Side-chain swaps in a minibinder against AlbB

The binder covers a mostly helical surface of AlbB, a protein from actinomycetes. Nonpolar patches flank a charged cluster of arginines and an aspartate, and along one edge a helix runs into a loop whose backbone is open to hydrogen bonds. The binder is a 78-residue helical miniprotein that lays its first helix across this surface. All structures and binding outcomes here come from computation rather than measurement.

Target sequence: MSSGETTTRPVAEELVLLAAYLLSCGRGLLEEPQAYGPLRCLDAGRRVLTLVEQAGLHDERLSAVRARLDDCMCGPMEYRDLPGFLDEVCGSLITALKDSELISASTGHQE

Starting binder sequence: MSKYDFLVDLNIESDLILFVKYLQLNKGMKYDEAIELIVKYLSNFLSVENIKELIKGKKEFTKEGIKAFRELKKEFFK

Predicted complex (target, then binder):
């Protein structure tokens, strides 16, 4: 397999790094300012959606949520309302999941 | 040193991203103000361009820079 790209780490290895992040976040949040909790969840969600794309799941609405998170977390940001931003991204994610068949399995309940 | 520093250091770019957002949301700094603050504290290790590259994952922190960054964070945490 050619490794012509500089950042082609296997998804499994990226998941181990993300696990390290989440576990260390849990320990660190016991001593960090309260505002860090939501911010760490946003960052982890961003990294999860990036990995979803790297694993080959190409969904326009999921990609839009990931792109929105990238813009807000990694660049100049002007949002003034963290609860509102969380509602926005969670709402977009709900729409993306309902419009796909990602979660339709095993419900057994069609209505 | 914390026994968990190894785990934190594996994800230092996320830690930097988080601190910048914390400064913006909770200390009222603009993005460039937060970057300049970090550069002022870490000037022996980093420039403004280096910080922005670190945020994008295009550059790696040195061990000395990571240690200095952790000390800067402690100054801002209650």
């Amino acid at each position: 397999m050619s490794s012509g790209e500089t950042t082609t780490r296997p998804v499994a290895e990226e998941l181990v790094l993300l696990a390290a992040y989440l576990l260390s976040c849990g320990r660190g949040l016991l001593e960090e300012p309260q505002a860090y909790g939501p911010l760490r969840c946003l960052d982890a969600g961003r990294r999860v959606l990036t990995l979803v794309e790297q694993a080959g799941l190409h969904d326009e609405r999921l990609s839009a949520v990931r792109a929105r998170l990238d813009d807000c977390m990694c660049g100049p940001m002007e949002y003034r309302d963290l609860p509102g931003f969380l509602d926005e991204v969670c709402g977009s994610l709900i729409t993306a999941l309902k419009d796909s068949e990602l979660i339709s399995a095993s419900t057994g309940h069609q209505e | 040193m914390s026994k968990y520093d190894f785990l934190v250091d594996l994800n230092i770019e996320s830690d930097l991203i988080l601190f910048v957002k914390y400064l913006q949301l909770n200390k009222g700094m603009k993005y460039d103000e937060a970057i300049e603050l970090i550069v002022k504290y870490l000037s022996n290790f980093l420039s403004v361009e280096n910080i922005k590259e670190l945020i994008k994952g295009k550059k790696e922190f040195t061990k000395e820079g990571i240690k200095a960054f952790r000390e800067l964070k402690k100054e801002f945490f209650k």

Each round applies one or more swaps to the working design, meaning the best binder so far, and is judged against it. Swaps always refer to the binder.

Round 1 tries Asn11Gln/Lys21Met/Tyr22Ile/Ile55Tyr, and predicted affinity is lower. The variant cannot be placed reliably, so only the old contacts offer clues. Binder Asn11 hydrogen bonds to target Leu17 and Arg47, Lys21 to the backbone of target Cys72 and Gly75, while Tyr22 covers target Pro33, Ala35 and Tyr36, and Ile55 meets target Cys74. Methionine cannot supply lysine's hydrogen bonds, a plausible cost, though any of the four swaps could contribute.

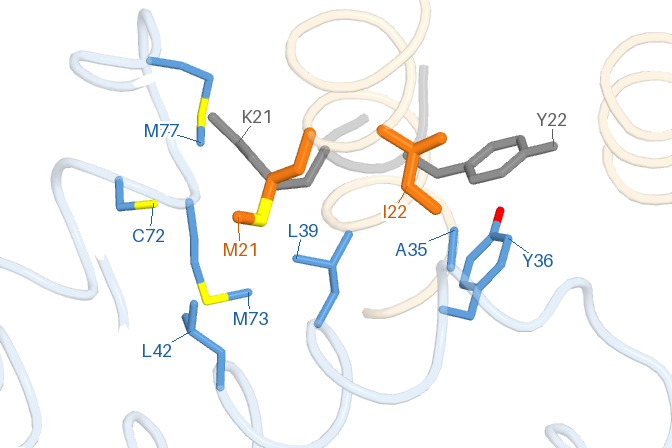
Lys21Met/Tyr22Ile near target Ala35, Tyr36, Leu39, Cys72 and Met73, with old side chains gray, new ones orange and target residues blue. Each close-up shows one of several predicted models, with close polar atoms joined by dashes; the discussion ignores those that don't recur across predictions.

Round 2 makes Phe77Leu, which is predicted to be beneficial. From the fourth helix, leucine rests against target Pro33 and Tyr36 just as phenylalanine does. The smaller, more flexible side chain may fit those rings better, but the contacts alone do not explain the gain. Leu77 joins the working design.

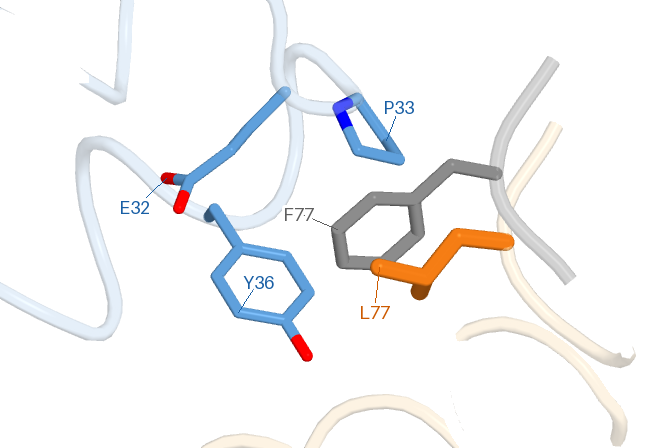
Phe77Leu beside target Glu32, Pro33 and Tyr36.

In round 3, Phe6Arg leaves the design less likely to bind, by the model. Neither side chain at this first-helix position holds a lasting contact with the target. Binder Leu10 loses its packing against target Leu17, so the cost may be indirect. The swap is dropped.

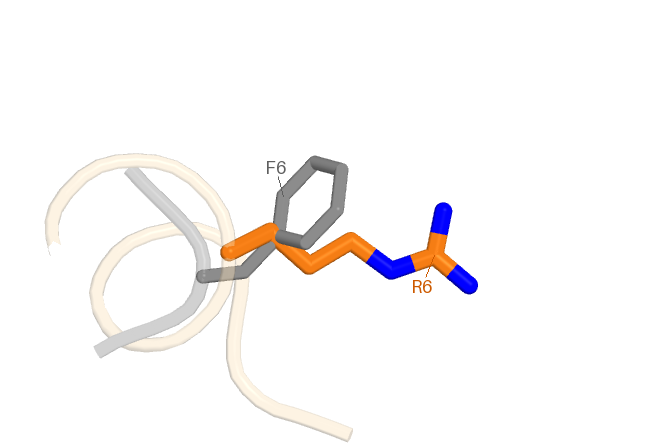
Phe6Arg, with no target residue near enough to be drawn.

Round 4 combines Phe6Arg/Glu13Gln/Glu60Lys, and predicted affinity is higher. This time binder Arg6 forms a salt bridge with target Glu14 and lies against target Leu17 and Arg9, despite the latter's matching charge. Binder Gln13 hydrogen bonds to target Arg47, where the glutamate has no stable partner, and loop position 60 stays out of contact. Binder Leu7 also settles onto target Leu17, Ala20 and Tyr21, while binder Tyr4 and Asn11 lose contacts. Since Arg6 alone is unfavorable, it seems to depend on its companions. All three swaps are carried forward.

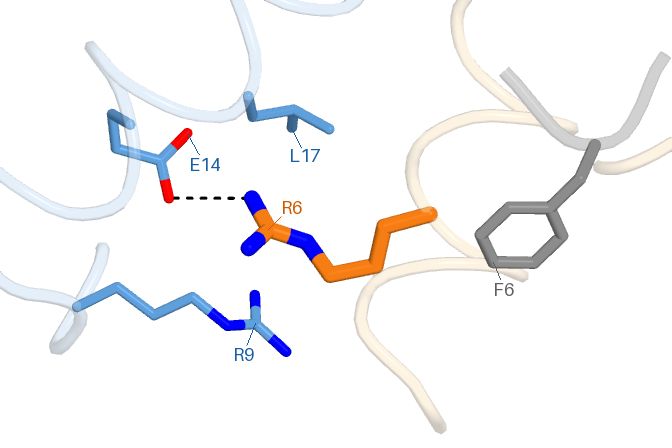
Phe6Arg near target Arg9, Glu14 and Leu17, with the old binder laid onto the new pose.

Round 5, Lys21Asn/Lys58Gly/Leu77Phe, is predicted to be deleterious. Binder Asn21 bonds to the backbone of target Met73 in place of Cys72 and Gly75, perhaps because it lacks lysine's reach. Loop position 58 engages nothing either way. Phe77 keeps the same partners, but binder Lys73 loses target Glu32 and Tyr36. Because the round also undoes an earlier gain, position 21 cannot take all the blame.

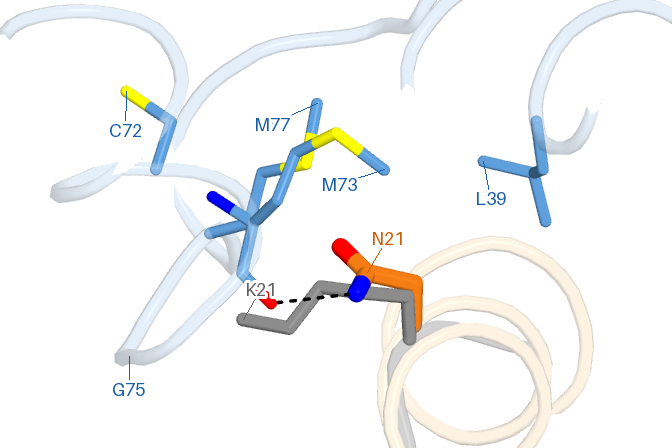
Lys21Asn among target Leu39, Cys72, Met73, Gly75 and Met77.

With Arg6Phe/Ser14Asp/Lys21Arg/Leu25Ile in round 6, predicted affinity is much lower. Binder Ser14 hydrogen bonds to target Tyr21, Arg40 and Asp43. Aspartate trades that network for a salt bridge to target Arg47 and sits close to Asp43, which probably repels it. Phe6 also gives up the bridge to target Glu14. The other swaps look milder, since Arg21 keeps lysine's backbone bonds and Ile25 still touches target Tyr79, but neither is tested alone.

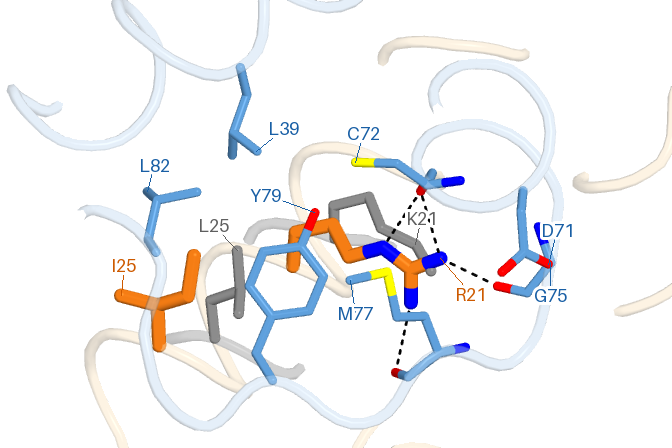
Lys21Arg/Leu25Ile near target Leu39, Cys72, Gly75, Met77, Tyr79 and Leu82.

Round 7 tests Phe19Leu, which is predicted to be neutral. Both side chains only graze target Tyr36 from the first helix, so the ring appears to add little to the interface. Binder Lys73 slips off the same tyrosine without evident cost. The working design keeps Phe19.

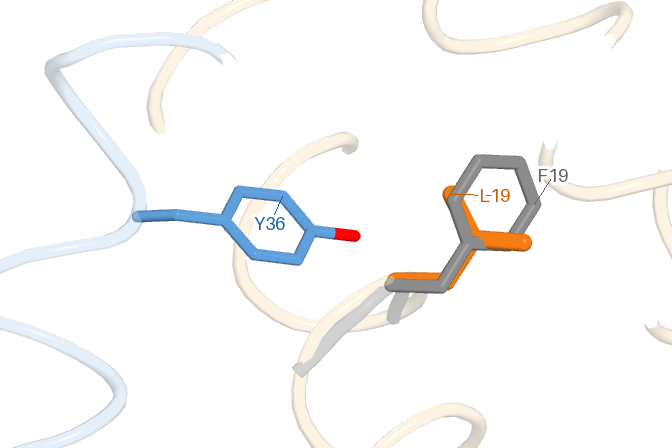
Phe19Leu next to target Tyr36.

Round 8 applies Arg6Phe/Gln13Glu/Leu77Phe, and the model finds the result far less likely to bind. The salt bridge to target Glu14 and the bond from position 13 to target Arg47 disappear, as does the packing of binder Leu7. What remains is the starting sequence plus Glu60Lys, which suggests that this loop swap cannot account for the earlier gains by itself.

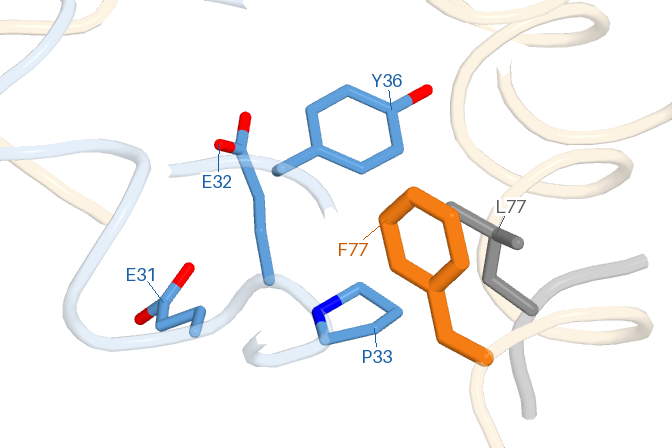
Leu77Phe beside target Glu31, Glu32, Pro33 and Tyr36.

In round 9, Tyr31His leaves predicted affinity about the same. The tyrosine, on the second helix, lies over target Gly75 and Pro76, whereas histidine touches only the proline. Binder Lys3 gains a salt bridge to target Glu13 elsewhere. A smaller ring seems adequate against this loop, but Tyr31 stays.

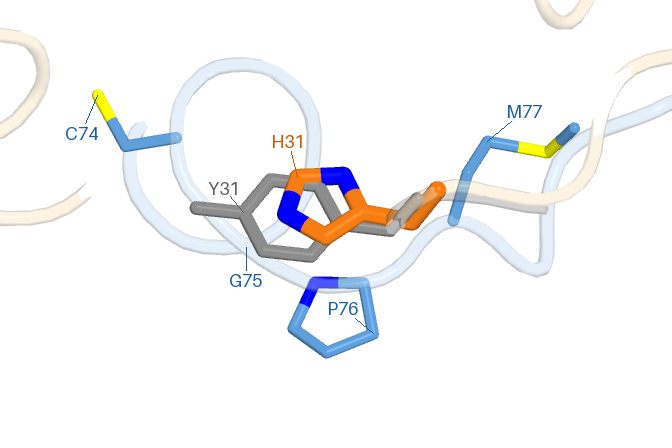
Tyr31His by target Cys74, Gly75, Pro76 and Met77.

Round 10 brings Asp15Trp/Leu25Phe/Lys73Trp, a set predicted to be strongly deleterious. Salt bridges from binder Asp15 to target Arg40 and from binder Lys73 to target Glu32 are both removed. Trp15 hardly reaches the target, although Trp73 lies against target Glu32 and Tyr36, and Phe25 exchanges target Tyr79 for Leu39, Cys72, Arg80 and Leu82. The aromatic bulk apparently fails to make up for the lost charge pairs.

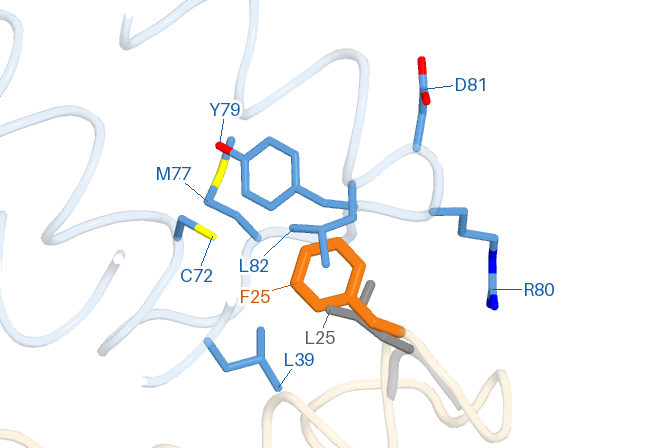
Leu25Phe among target Leu39, Cys72, Tyr79, Arg80 and Leu82.

Round 11 is Ile17Met/Leu18Gln/Lys21Glu, and predicted affinity falls sharply. No dependable complex emerges. In the working design, Ile17 covers target Met73 and Cys74, and Leu18 nestles among target Tyr36, Leu39, Arg40 and Asp43. Glutamine would make that central contact polar, while Glu21 would face backbone carbonyls with a negative charge and no hydrogen to donate. Either could plausibly disrupt the interface.

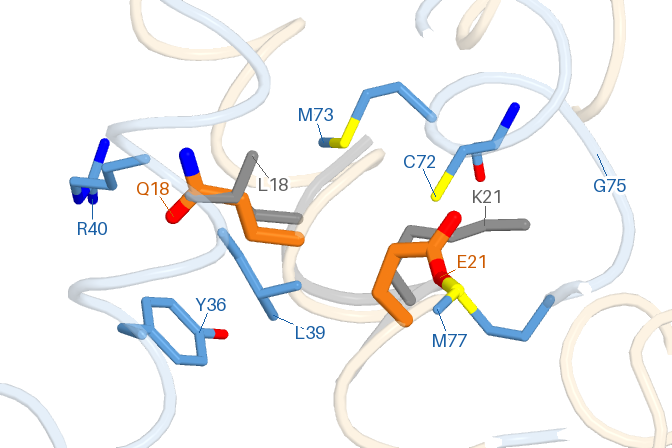
Lys21Glu/Leu18Gln near target Tyr36, Leu39, Arg40, Cys72, Met73 and Gly75.

After Ser14Trp/Leu18Phe/Lys21Val/Leu25Trp in round 12, the design is much less likely to bind, by the model. Its position on the target is uncertain. All four sites line the contact face of the first helix, and three grow considerably, so crowding is a reasonable guess. The hydrogen-bonding groups of binder Ser14 and Lys21 are gone as well.

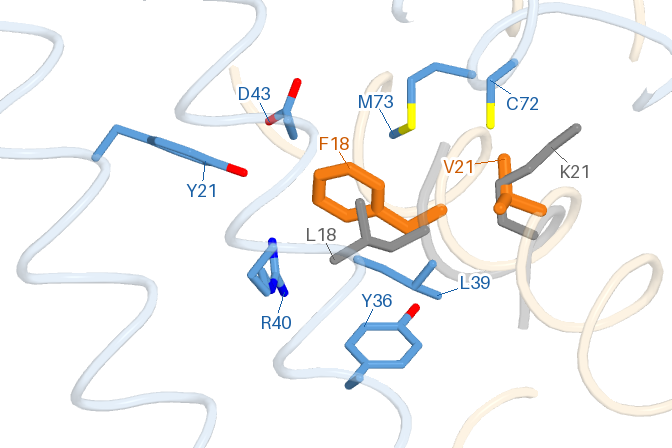
Leu18Phe/Lys21Val near target Tyr36, Leu39, Arg40, Asp43, Cys72 and Met73.

Round 13 tries Leu10Ile/Tyr22Arg/Ile55Ser/Lys56Gln, and predicted affinity is far lower. Again there is no trustworthy pose to inspect. Binder Leu10 ordinarily touches target Leu17, Tyr21 and Arg47, and isoleucine's different branching may alter that fit. Arg22 would put a charge on the nonpolar patch around target Pro33, and Ser55 would offer little to target Cys74, which binder Lys56 only brushes. These possible costs cannot be separated.

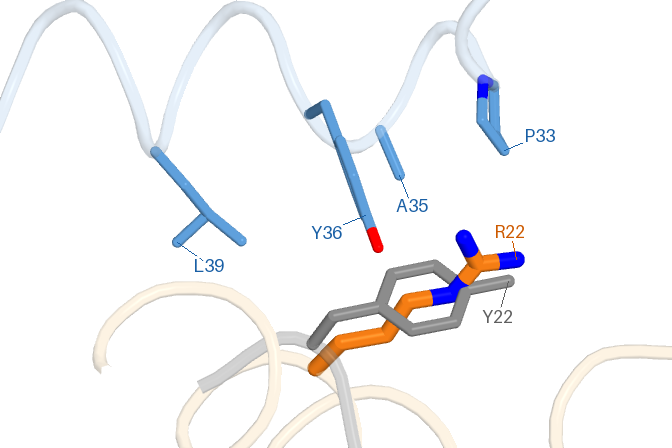
Tyr22Arg by target Pro33, Ala35, Tyr36 and Leu39.

In round 14, Asn11Ile/Leu18His/Tyr22Leu is predicted to be highly deleterious. Ile11 gains packing against target Tyr21, and His18 keeps leucine's neighbors while adding hydrogen bonds to target Arg40 and Asp43. However, Leu22 loses target Pro33 and Ala35, and binder Lys73 lets go of target Glu32 and Tyr36. New hydrogen bonds need not be a net gain, since burying a polar ring means stripping away its water.

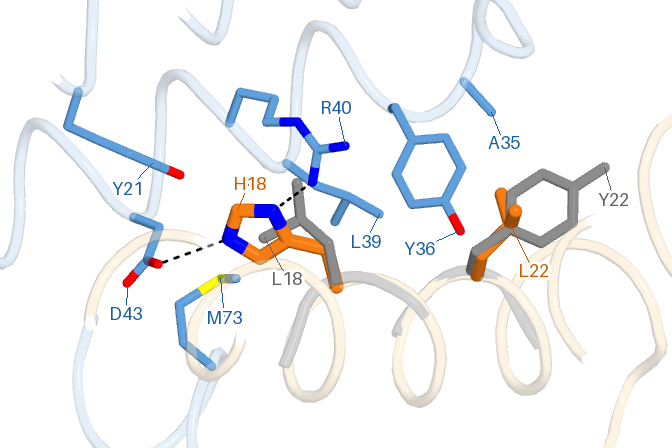
Leu18His/Tyr22Leu near target Ala35, Tyr36, Leu39, Arg40 and Asp43.

Round 15 makes Leu10Gln/Gln24Ile/Lys58Trp, and binding is far less likely, by the model. The new contacts cannot be assigned with confidence. Gln10 puts a polar group where leucine meets target Leu17 and Tyr21, and Ile24 cannot reproduce glutamine's hydrogen bond to the backbone of target Met77. Those are likelier causes than the loop swap, as binder Lys58 has no regular partner.

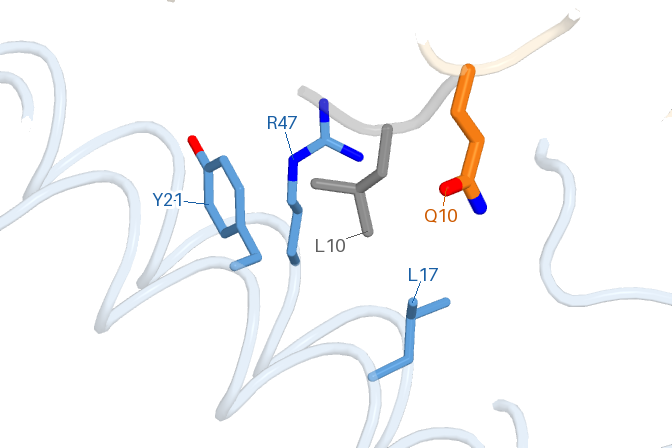
Leu10Gln near target Leu17, Tyr21 and Arg47, with the variant laid onto the earlier design's pose.

Round 16 makes Met1Ser/Lys3Leu/Leu7Phe, and binding is more likely, by the model. Leu3 rests on target Leu17, which the lysine only skims. Phe7 meets target Ala20 and Ser24, where leucine touches Leu17, Ala20 and Tyr21, and position 1 stays clear of the target. Those small target side chains plausibly leave room for a ring while Leu3 takes over covering Leu17. All three swaps enter the working design.

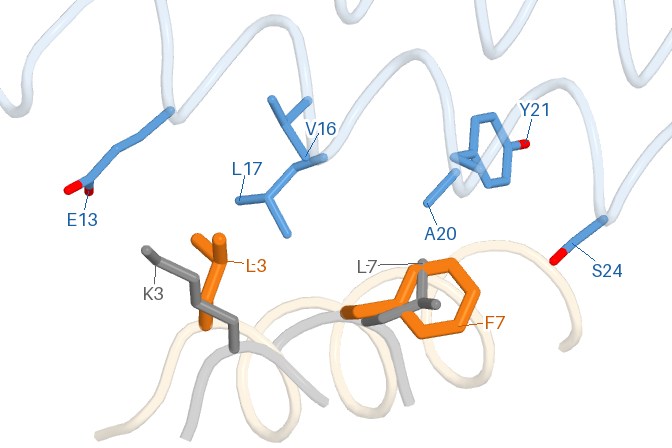
Leu7Phe/Lys3Leu along target Glu13, Leu17, Ala20, Tyr21 and Ser24.

Round 17, Asn11Leu/Leu18Val/Lys30Ser/Thr62Ser, gives higher predicted affinity. Leu11 sits against target Ser24, which the asparagine scarcely reaches. Val18 retains target Tyr36, Leu39 and Arg40 but no longer touches Asp43, possibly sparing that carboxylate a nonpolar neighbor. Neither new loop serine holds a target contact, and binder Ser14 loses its bond to target Arg40. The four swaps are kept and share the credit.

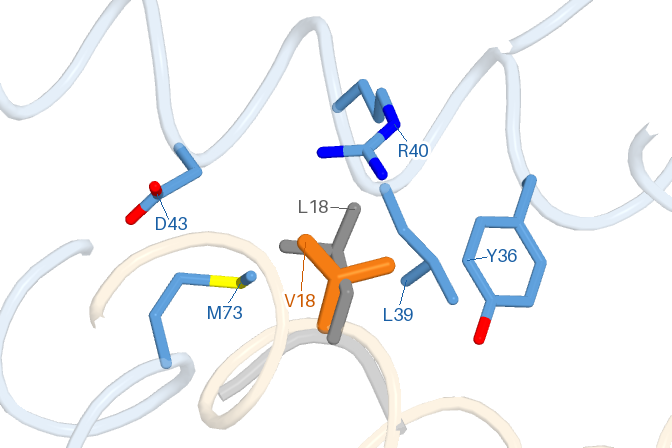
Leu18Val among target Tyr36, Leu39, Arg40, Asp43 and Met73.

Round 18 tests Gln13Glu/Tyr31Gln/Ile55Gly, which is predicted to be severely deleterious. Glu13 forms a salt bridge with target Arg47, and Gln31 replaces ring packing with hydrogen bonds to target Gly75 and Glu78. Gly55 all but loses target Cys74. Binder Lys21, Gln24 and Leu25 also lose their links to target Gly75, Met77 and Tyr79, respectively. This suggests that bulk at binder positions 31 and 55 helps hold the target loop against the first helix.

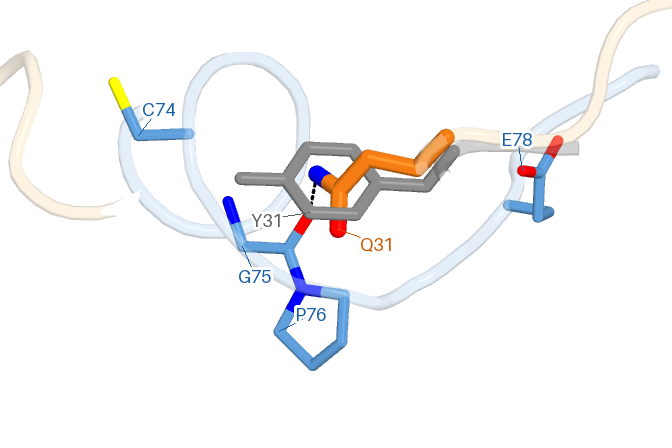
Tyr31Gln by target Cys74, Gly75, Pro76 and Glu78.

In round 19, Tyr22Leu alone lowers predicted affinity. Leucine keeps target Ala35 and Tyr36 and adds Leu39, but loses Pro33, and binder Lys73 stops packing against target Glu32. The broad tyrosine ring probably spans this patch better. The drop is smaller than in round 14, hinting that the other swaps there also matter, although the backgrounds differ.

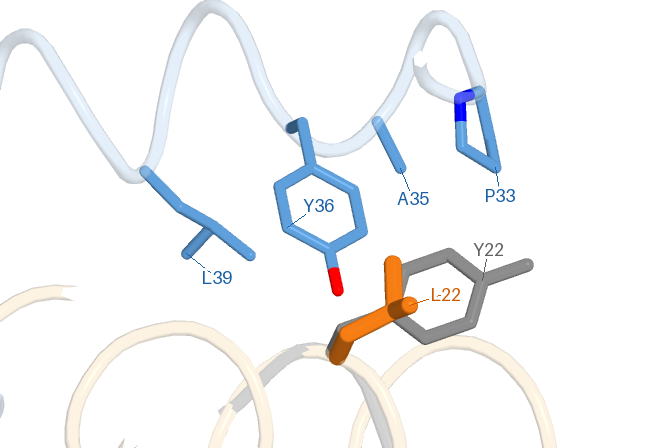
Tyr22Leu beside target Pro33, Ala35, Tyr36 and Leu39.

The best design overall is the one from round 17, carrying Met1Ser/Lys3Leu/Phe6Arg/Leu7Phe/Asn11Leu/Glu13Gln/Leu18Val/Lys30Ser/Glu60Lys/Thr62Ser/Phe77Leu. By the model, it is far more likely to bind than the starting design, and its interface is predicted with confidence.

Final binder sequence: SSLYDRFVDLLIQSDLIVFVKYLQLNKGMSYDEAIELIVKYLSNFLSVENIKELIKGKKKFSKEGIKAFRELKKEFLK

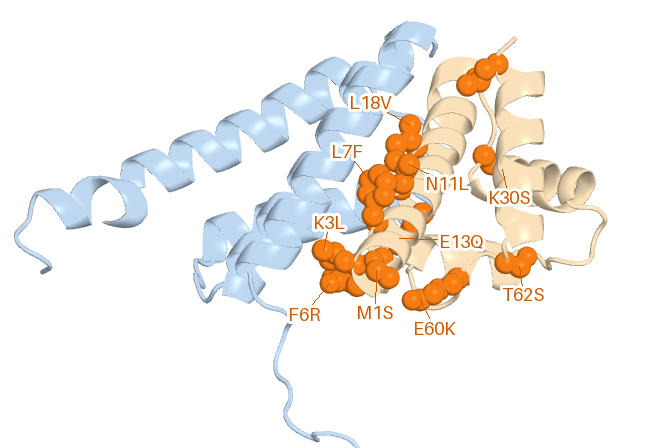
The whole final complex, with the target pale blue, the binder pale orange and side chains that differ from the start as orange spheres.

For this target, the predictions favor a first helix that begins with nonpolar side chains at binder positions 3, 7, 10 and 11, covering target Leu17, Ala20, Tyr21 and Ser24. Polar partners suit the charged cluster: binder Gln13 for target Arg47, a small Ser14 for target Tyr21 and Asp43, and Asp15 for target Arg40. Binder Arg6 can pair with target Glu14, but is favored only in combination.

Further along, the preferred binder has a compact aliphatic residue at 18, a tyrosine at 22, and long hydrogen bond donors, Lys21 and Gln24, that reach the target's backbone. A ring at 31 and aliphatic side chains at 17, 25 and 55 cover the target from Met73 to Tyr79. From the fourth helix, Lys73 pairs with target Glu32, and leucine is preferred to phenylalanine at 77.

The predictions argue against replacing binder Tyr22 with leucine. On the less direct evidence of combined swaps, they also disfavor acids at 14 or 21, polar residues at 10 or 18, very small residues at 55, and large aromatics in place of the side chains that make hydrogen bonds and salt bridges.